Designing an antibody Fv against a Micromonospora protein

The target is a Micromonospora protein containing a methylated-DNA-[protein]-cysteine S-methyltransferase DNA binding domain; the sequence shown may be just one domain of it.

Target sequence: MTNGMRAQWALQARAALIVAAMRRSILTYGELGAAIGISGVGLRNQLRHVLVDVSNECIAHKEPSLAALVVNASTGQPGAGWQDGKVPWHGEVQRVFRYWAGPRGAKKGTADDDSSG

Starting Fv: VH: DVQLQESGPSLVKPSQTLSLTCSVTGDSVTRDDWSWIRKFPGNRLEYMGYVDGDGKTYYNPSLKSRISITRDTSKNQYYLDLNSVTTEDTATYYCANLALEYWGQGTLVTVSA VL: DIVLTQSPATLSVTPGNSVSLSCRASQSVDDYLHWYQQKSHESPRLLIKYASERESGIPSRFRGRGRGTRFRLSINSVETEDFGMYFCQQDGGSTFTFGGGTKLEIK

Predicted structure:
Amino acid sequence: MTNGMRAQWALQARAALIVAAMRRSILTYGELGAAIGISGVGLRNQLRHVLVDVSNECIAHKEPSLAALVVNASTGQPGAGWQDGKVPWHGEVQRVFRYWAGPRGAKKGTADDDSSG
Amino acid sequence: DVQLQESGPSLVKPSQTLSLTCSVTGDSVTRDDWSWIRKFPGNRLEYMGYVDGDGKTYYNPSLKSRISITRDTSKNQYYLDLNSVTTEDTATYYCANLALEYWGQGTLVTVSA
Amino acid sequence: DIVLTQSPATLSVTPGNSVSLSCRASQSVDDYLHWYQQKSHESPRLLIKYASERESGIPSRFRGRGRGTRFRLSINSVETEDFGMYFCQQDGGSTFTFGGGTKLEIK
């Protein structure tokens, strides 16, 4: 069991990403770090692990992955850790937005991919 | 597939700057974070630092005053500069991604008068 | 820095037998402990990530376990291709560190 800063950061990152999802917005790694009090050297690696924890929490709650909202500032796309083989990234972002920012009674654990682009 | 290849001199004199290039093929250098690692004689591994997908860097504190990691997105390369080397910097140098999943073949750099 | 202590330094085994390699961290790294194999004149090869997840293509005879400060890599029914160096590596702290390695050699 971890009582360290990583557990606290995972909770804070989840909260920040839920707020972003409710606003239908994405966050850069720098913006997420600023929101939860991580800055400076090592930011990318610390957040890489935090986002694994966030993703696991989403799985446990039967939610779409909030980690999909975190992107590189220079490209607007996720880092190399995102694997499109299971779910296209842009589709997961839309499921996250629909889950948290839906008009009324957003469903938990249900992905809506019926929309065509 | 992502492939990494180190290049640069195999011999560097003390007090000079050790400069290495990592050429990345099979993906854009902007889509991952990229590391330098070295292995000393005697099998001790040391993580040196990385440049992230946005061009920001992390350096091992033990090297902070001497190390610079940069990238050139147009050439799909990233670089190591290690200043003021001594014989204790003799090692095999590897490039790798941040997660240390993909490694170059390694290049031996000897620091000797 | 988080110090990783690997034991034993050398482990001699007859092919077909099973072995267990130890890695101990000076402070908790949760499950951010990874295992690498390195044969002579080759680059390190990732075997296990996050203490227990085998990397794609790694045989099921390799198995990792642990959390916090104590970790083990097990190899069931060692094959001749398994001989070489094994390193643990942590990336949970502010610096990445490696263990000193365990040499797996034929008895």

The site combines helical residues, including Arg6, Arg44, Asn45, Arg48 and His49, with loops bearing Val41 and Asn72 to Ala80. Initially, the heavy chain (VH) surrounds Arg44 and reaches the loops, while the light chain (VL) meets Arg6, Asn45, Arg48 and His49. Binder residues carry a VH or VL prefix, unprefixed residues belong to the target, and numbering runs sequentially along each chain.

Every structure here, and every increase, decrease or neutral effect, is a computational estimate rather than a measurement. Each design is built on and compared with the baseline, the best design so far.

1. Problem: What does VH Tyr58Phe, in CDR-H2, do to the starting design? Solution: Predicted affinity increases, and this becomes the baseline. Both rings rest against Val41, so the hydroxyl appears dispensable beside this nonpolar partner. A backbone hydrogen bond from VH Gly53 to Ser74 disappears, however, and the contacts alone do not explain the gain.

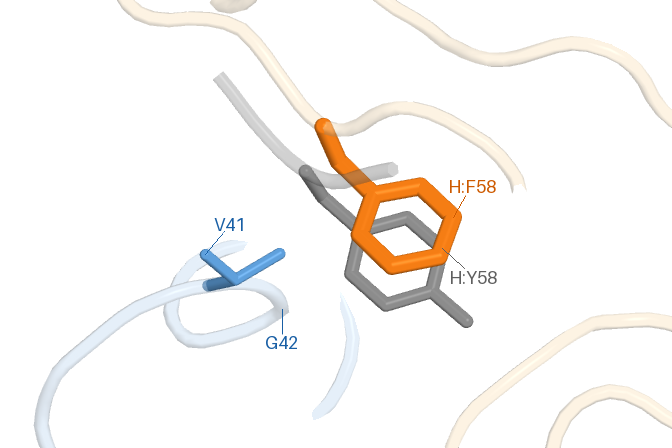
VH Tyr58Phe beside Val41 and Gly42, with the old side chain gray, the new one orange and target residues blue. These views use one predicted model apiece and draw its polar contacts as dashes; the discussion ignores those that don't recur across predictions.

2. Problem: How does VL Tyr32Asn, in CDR-L1, compare? Solution: It is predicted to bind far more weakly. The tyrosine lies against Arg6 and His49, whereas the variant cannot be placed reliably on the target. A small amide probably cannot replace the broad ring surface offered to these flat side chains.

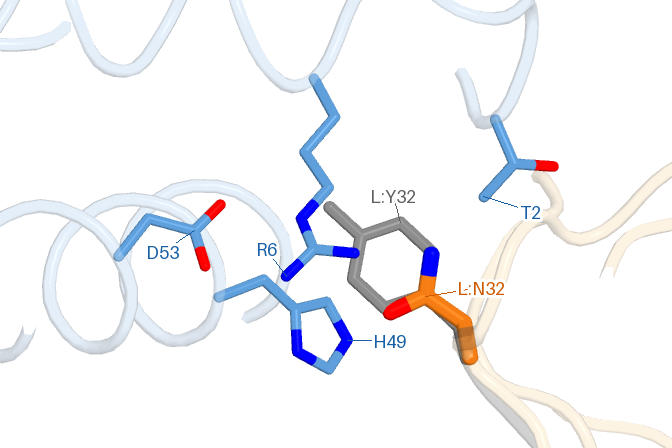
VL Tyr32Asn overlaid on the baseline pose, near Arg6 and His49.

3. Problem: What follows from VL Val29Ile in CDR-L1 with VL Gly93Glu in CDR-L3? Solution: Predicted affinity is much lower. The original residues only graze Thr2 and Gln46, respectively, yet no dependable complex emerges. Both replacements add bulk and might disturb their loops, but these faint contacts cannot say which is responsible.

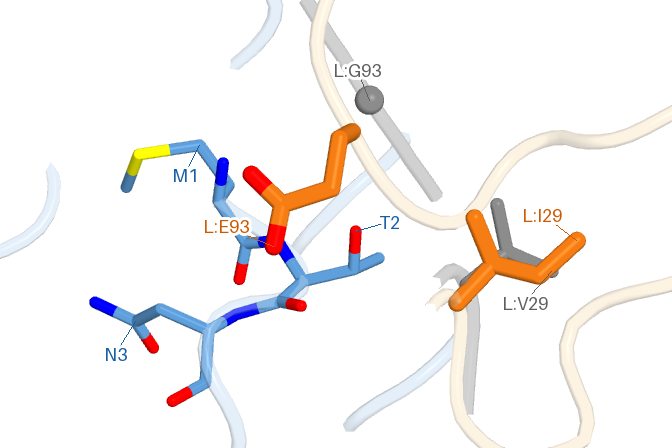
VL Val29Ile and VL Gly93Glu overlaid on the baseline pose, near Met1, Thr2 and Asn3.

4. Problem: How do VH Lys56Gly in CDR-H2 and VL Phe96His in CDR-L3 fare together? Solution: They give a large predicted loss. VH position 56 has no lasting target contact either way. VL Phe96 sits against Asn45, while the histidine only brushes Asn45 and Val41. Elsewhere, VL Arg67 gains contact with Asn3 and VL Gly92 loses its backbone hydrogen bond to Gln46. Reduced packing or a looser CDR-H2 could contribute.

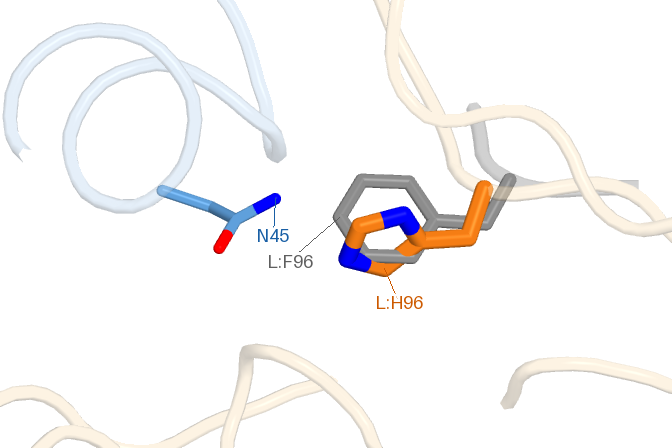
VL Phe96His near Asn45, with the old binder overlaid on the new pose.

5. Problem: What if VL Phe96His is paired with VH Asp27Asn, in CDR-H1? Solution: The pair is predicted to bind more tightly and joins the baseline. The histidine again meets Asn45 only lightly, and neither residue at VH position 27 holds a target contact. Nearby, VH Thr30 now leans on Thr75 and VH Arg31 on Pro78, so CDR-H1 may settle better. Evidently the histidine is tolerated, which casts suspicion on VH Lys56Gly in design 4.

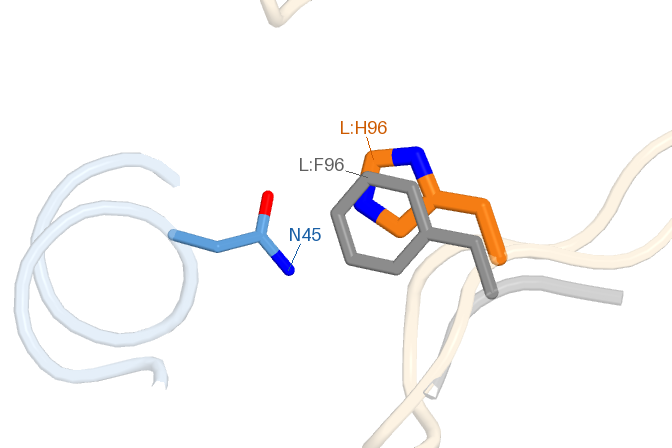
VL Phe96His beside Asn45.

6. Problem: What is the effect of VH Leu98Phe, in CDR-H3? Solution: Predicted affinity decreases sharply. The leucine nestles among Arg44, Asn45 and Arg48; with phenylalanine, the binding geometry is uncertain. A larger, rigid ring may not fit this central space.

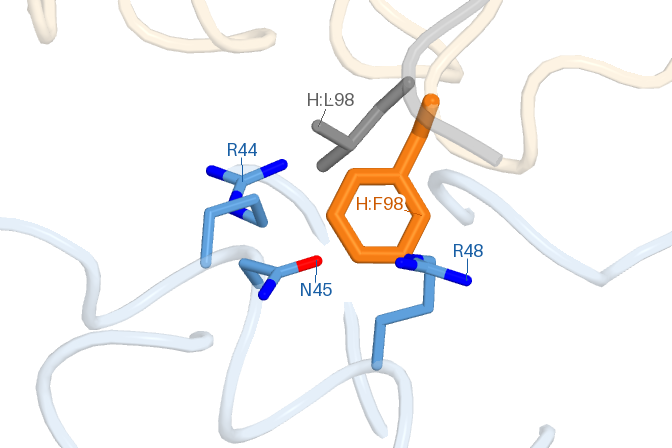
VH Leu98Phe overlaid on the baseline pose, near Arg44, Asn45 and Arg48.

7. Problem: How does VL Tyr32Glu, in CDR-L1, perform? Solution: It is strongly disfavored by the calculation. The baseline tyrosine hydrogen-bonds to Arg6 and presses against both Arg6 and His49. Glutamate could in principle pair with arginine, but no convincing arrangement results. Together with design 2, this suggests that polarity or charge cannot substitute for the ring.

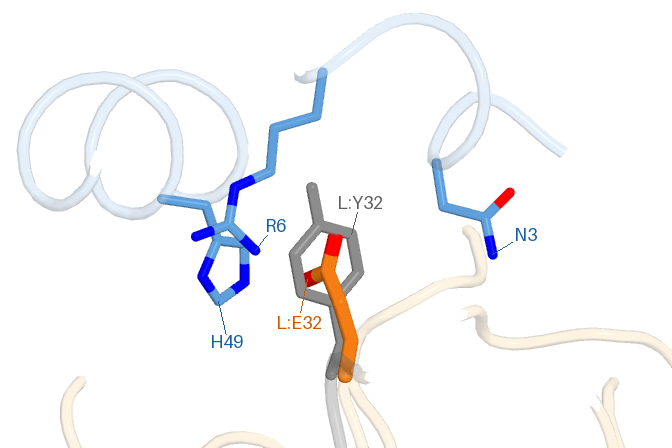
VL Tyr32Glu overlaid on the baseline pose, near Asn3, Arg6 and His49.

8. Problem: What happens with VH Asp54Tyr, in CDR-H2? Solution: A large predicted loss follows. The aspartate forms a salt bridge with Arg44, touches Asn72 and Ala73, and hydrogen-bonds to the Ala73 and Ser74 backbone and the Ser74 side chain. The variant has no trustworthy placement. Tyrosine lacks the charge and is probably too large for a niche suited to a compact carboxylate.

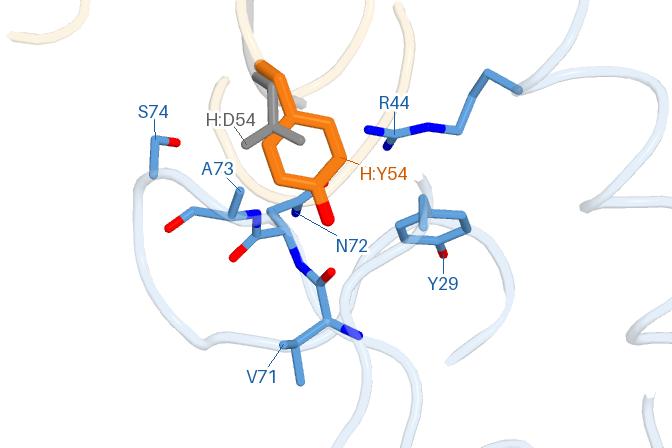
VH Asp54Tyr overlaid on the baseline pose, near Arg44, Asn72, Ala73 and Ser74.

9. Problem: What comes of VL Tyr50Ile in CDR-L2 with VL His96Gln in CDR-L3? Solution: Predicted affinity is far lower. VL Tyr50 hydrogen-bonds to His49 and covers His49 and Val52, while VL His96 merely skims Asn45. The variant's position on the target is unresolved. Losing the tyrosine's ring and hydroxyl seems the likelier cause, though the mutations are not separated.

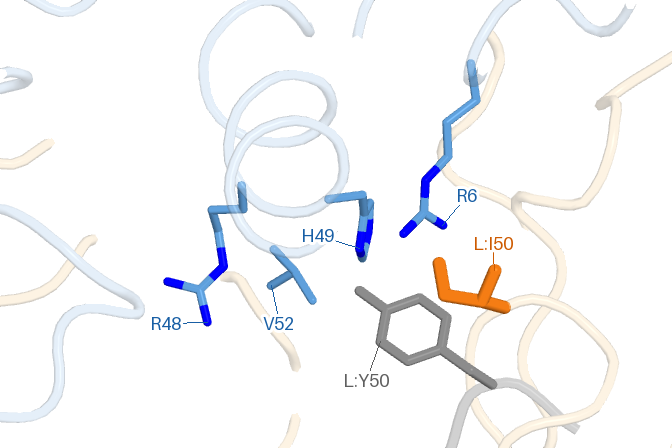
VL Tyr50Ile near Arg6, Arg48, His49 and Val52.

10. Problem: How do VH Tyr50Arg in CDR-H2 and VL Tyr50Asp in CDR-L2 compare? Solution: The design is predicted to bind much more weakly. VH Tyr50 lies along Arg44, and VL Tyr50 engages His49 and Val52. With both replaced, the model finds no reliable docking. Arginine may repel Arg44, and aspartate offers little to nonpolar Val52; either could be damaging.

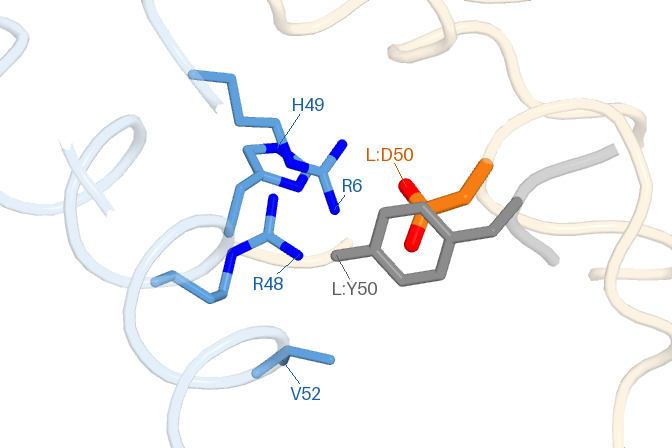
VL Tyr50Asp near Arg6, Arg48, His49 and Val52.

11. Problem: What do VL Glu53Thr in CDR-L2 and VL Gly93Glu in CDR-L3 do together? Solution: Predicted affinity is higher, and both enter the baseline. VL position 53 stays without a stable target contact. VL position 93 trades glancing contacts with Met1 and Gln46 for one with Asn45. VH Tyr50 gains a hydrogen bond to the Val41 backbone, while VH Leu98 loses its packing against Asn45. These shifts do not clearly explain the gain. The glutamate is acceptable here, so design 3 may reflect VL Val29Ile or its different baseline.

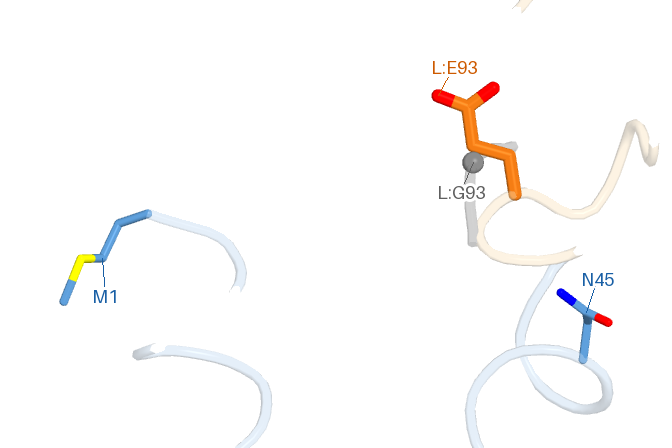
VL Gly93Glu near Met1 and Asn45.

12. Problem: What does VL Ser94Asn, in CDR-L3, change? Solution: Predicted affinity is essentially unchanged, so the baseline stands. Serine lightly touches Gly42 and Asn45; asparagine rests on Gly42 and hydrogen-bonds to the Val41 backbone. Meanwhile, VH Tyr50 switches its backbone partner from Val41 to Gly42, and VH Leu98 regains Asn45. New contacts may simply rearrange a network without strengthening it.

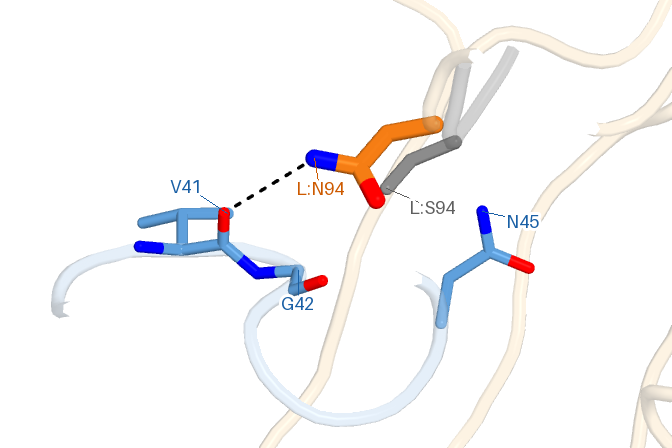
VL Ser94Asn near Val41, Gly42 and Asn45.

13. Problem: How do VL Asp31Asn in CDR-L1 and VL Tyr50Asn in CDR-L2 fare? Solution: Predicted affinity decreases. Neither asparagine holds on to the target, so the VL Asp31 salt bridge to Arg6 and the tyrosine's contacts with His49 and Val52 vanish. VL Asp30 also loses its bridge to Arg6. New hydrogen bonds, from the VL Gly92 backbone to Arg6 and from VL Ser94 to the Gly42 backbone, apparently cannot make up for the lost charge and ring.

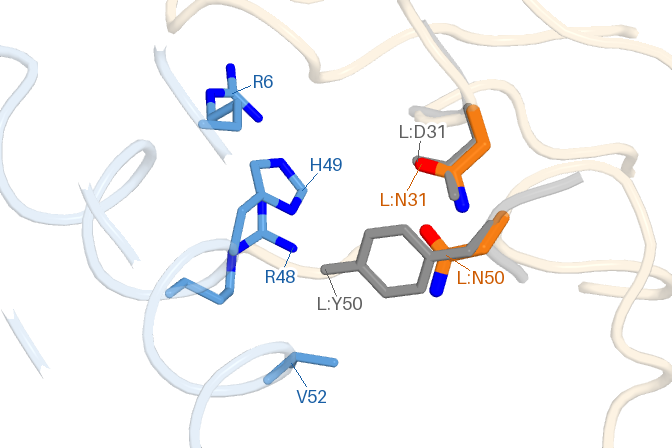
VL Asp31Asn and VL Tyr50Asn near Arg6, Arg48, His49 and Val52.

14. Problem: What is the effect of VH Thr57Val, in CDR-H2? Solution: The calculation finds little difference, and threonine is kept. The two similarly shaped residues make only marginal contact with Val41, so exchanging a hydroxyl for a methyl probably matters little here.

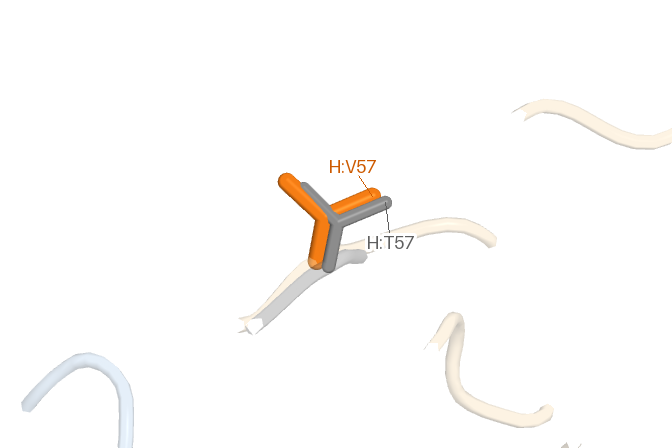
Close-up of VH Thr57Val, with no target residue near enough to be drawn.

15. Problem: What follows from VH Phe58Ile in CDR-H2 with VH Tyr102Leu in CDR-H3? Solution: The pair is heavily disfavored by the calculation. VH position 58 loses its now faint contact with Val41, and VH position 102 has no persistent contact before or after. The Fv shifts, breaking the backbone hydrogen bond between VH Arg31 and Ala80, the packing of VH Asp33 on Arg44, and the bond from VH Tyr50 to the Val41 backbone. One or both rings may support the binding loops indirectly.

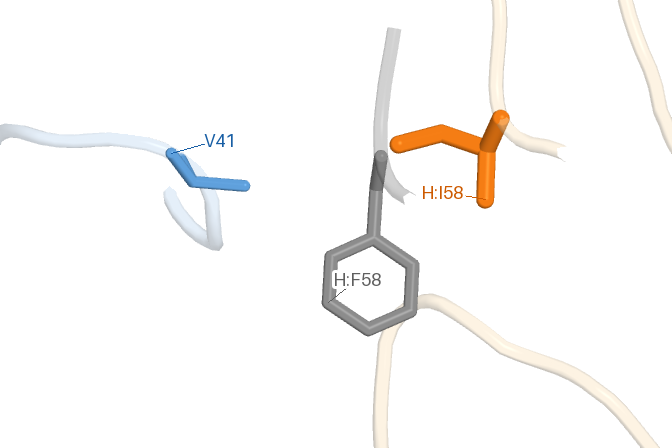
VH Phe58Ile near Val41.

16. Problem: How do VH Gly53Ala in CDR-H2 and VH Leu98Val in CDR-H3 perform? Solution: Predicted affinity falls steeply. Where glycine only grazes Arg44, Asn72 and Ser74, alanine packs against Asn72 and makes a backbone hydrogen bond to Ser74. The shorter valine keeps Arg48 but loses Arg44. VH Tyr50 also loses Arg44 and its hydrogen bonds to the Val41 and Asn45 backbone. Loosening around Arg44 plausibly outweighs the new contacts, though either mutation could cause it.

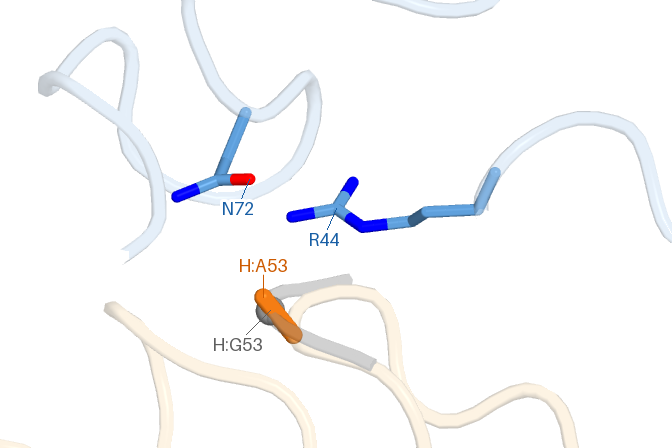
VH Gly53Ala near Arg44 and Asn72.

17. Problem: What happens with VH Asp33Ile in CDR-H1 and VH Ala99Gly in CDR-H3? Solution: The variant is predicted to bind far more weakly. The aspartate lies against Arg44 and forms a salt bridge with it, while the alanine touches Arg48. No well-defined complex is obtained after the change. Removing the countercharge is a likely cause, but glycine also gives up a methyl group and loosens the loop.

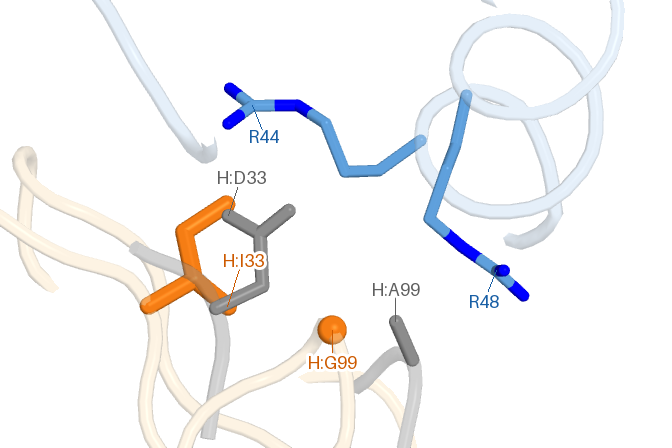
VH Asp33Ile and VH Ala99Gly overlaid on the baseline pose, near Arg44 and Arg48.

The best overall is design 11, carrying VH Asp27Asn, VH Tyr58Phe, VL Glu53Thr, VL Gly93Glu and VL Phe96His. Its predicted affinity is far higher than that of the starting Fv, and its interface is modelled with confidence.

Final Fv: VH: DVQLQESGPSLVKPSQTLSLTCSVTGNSVTRDDWSWIRKFPGNRLEYMGYVDGDGKTFYNPSLKSRISITRDTSKNQYYLDLNSVTTEDTATYYCANLALEYWGQGTLVTVSA VL: DIVLTQSPATLSVTPGNSVSLSCRASQSVDDYLHWYQQKSHESPRLLIKYASTRESGIPSRFRGRGRGTRFRLSINSVETEDFGMYFCQQDGESTHTFGGGTKLEIK

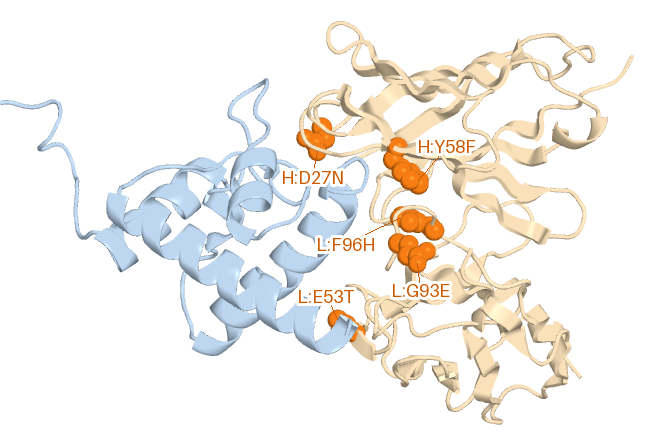
The final complex, with the target pale blue, the binder pale orange and side chains that differ from the start as orange spheres.

Against this target, the predictions favor acidic side chains facing the arginines: VH Asp33, VH Asp52 and VH Asp54 around Arg44, VL Asp30 and VL Asp31 at Arg6, and VL Asp91 at Arg48. They also favor tyrosines, which combine packing with hydrogen bonding: VL Tyr32 at Arg6 and His49, VL Tyr50 at His49 and Val52, and VH Tyr50 along Arg44. Medium-sized VH Leu98 fits against Arg44 and Arg48, with small VH Ala99 beside it. Toward the edge of the final model, VH Thr30 and VH Arg31 hold the target's loops, including a salt bridge from VH Arg31 to Asp84, and VL His96 hydrogen-bonds to Asn45. The evidence is clearest for VL Tyr32, VH Asp54 and VH Leu98, each mutated alone.

The calculations disfavor designs that replace the contacting tyrosines, remove the contacting acids or resize VH Leu98. The predicted gains come instead from positions with light or no target contact, although other changes at such positions accompany large predicted losses.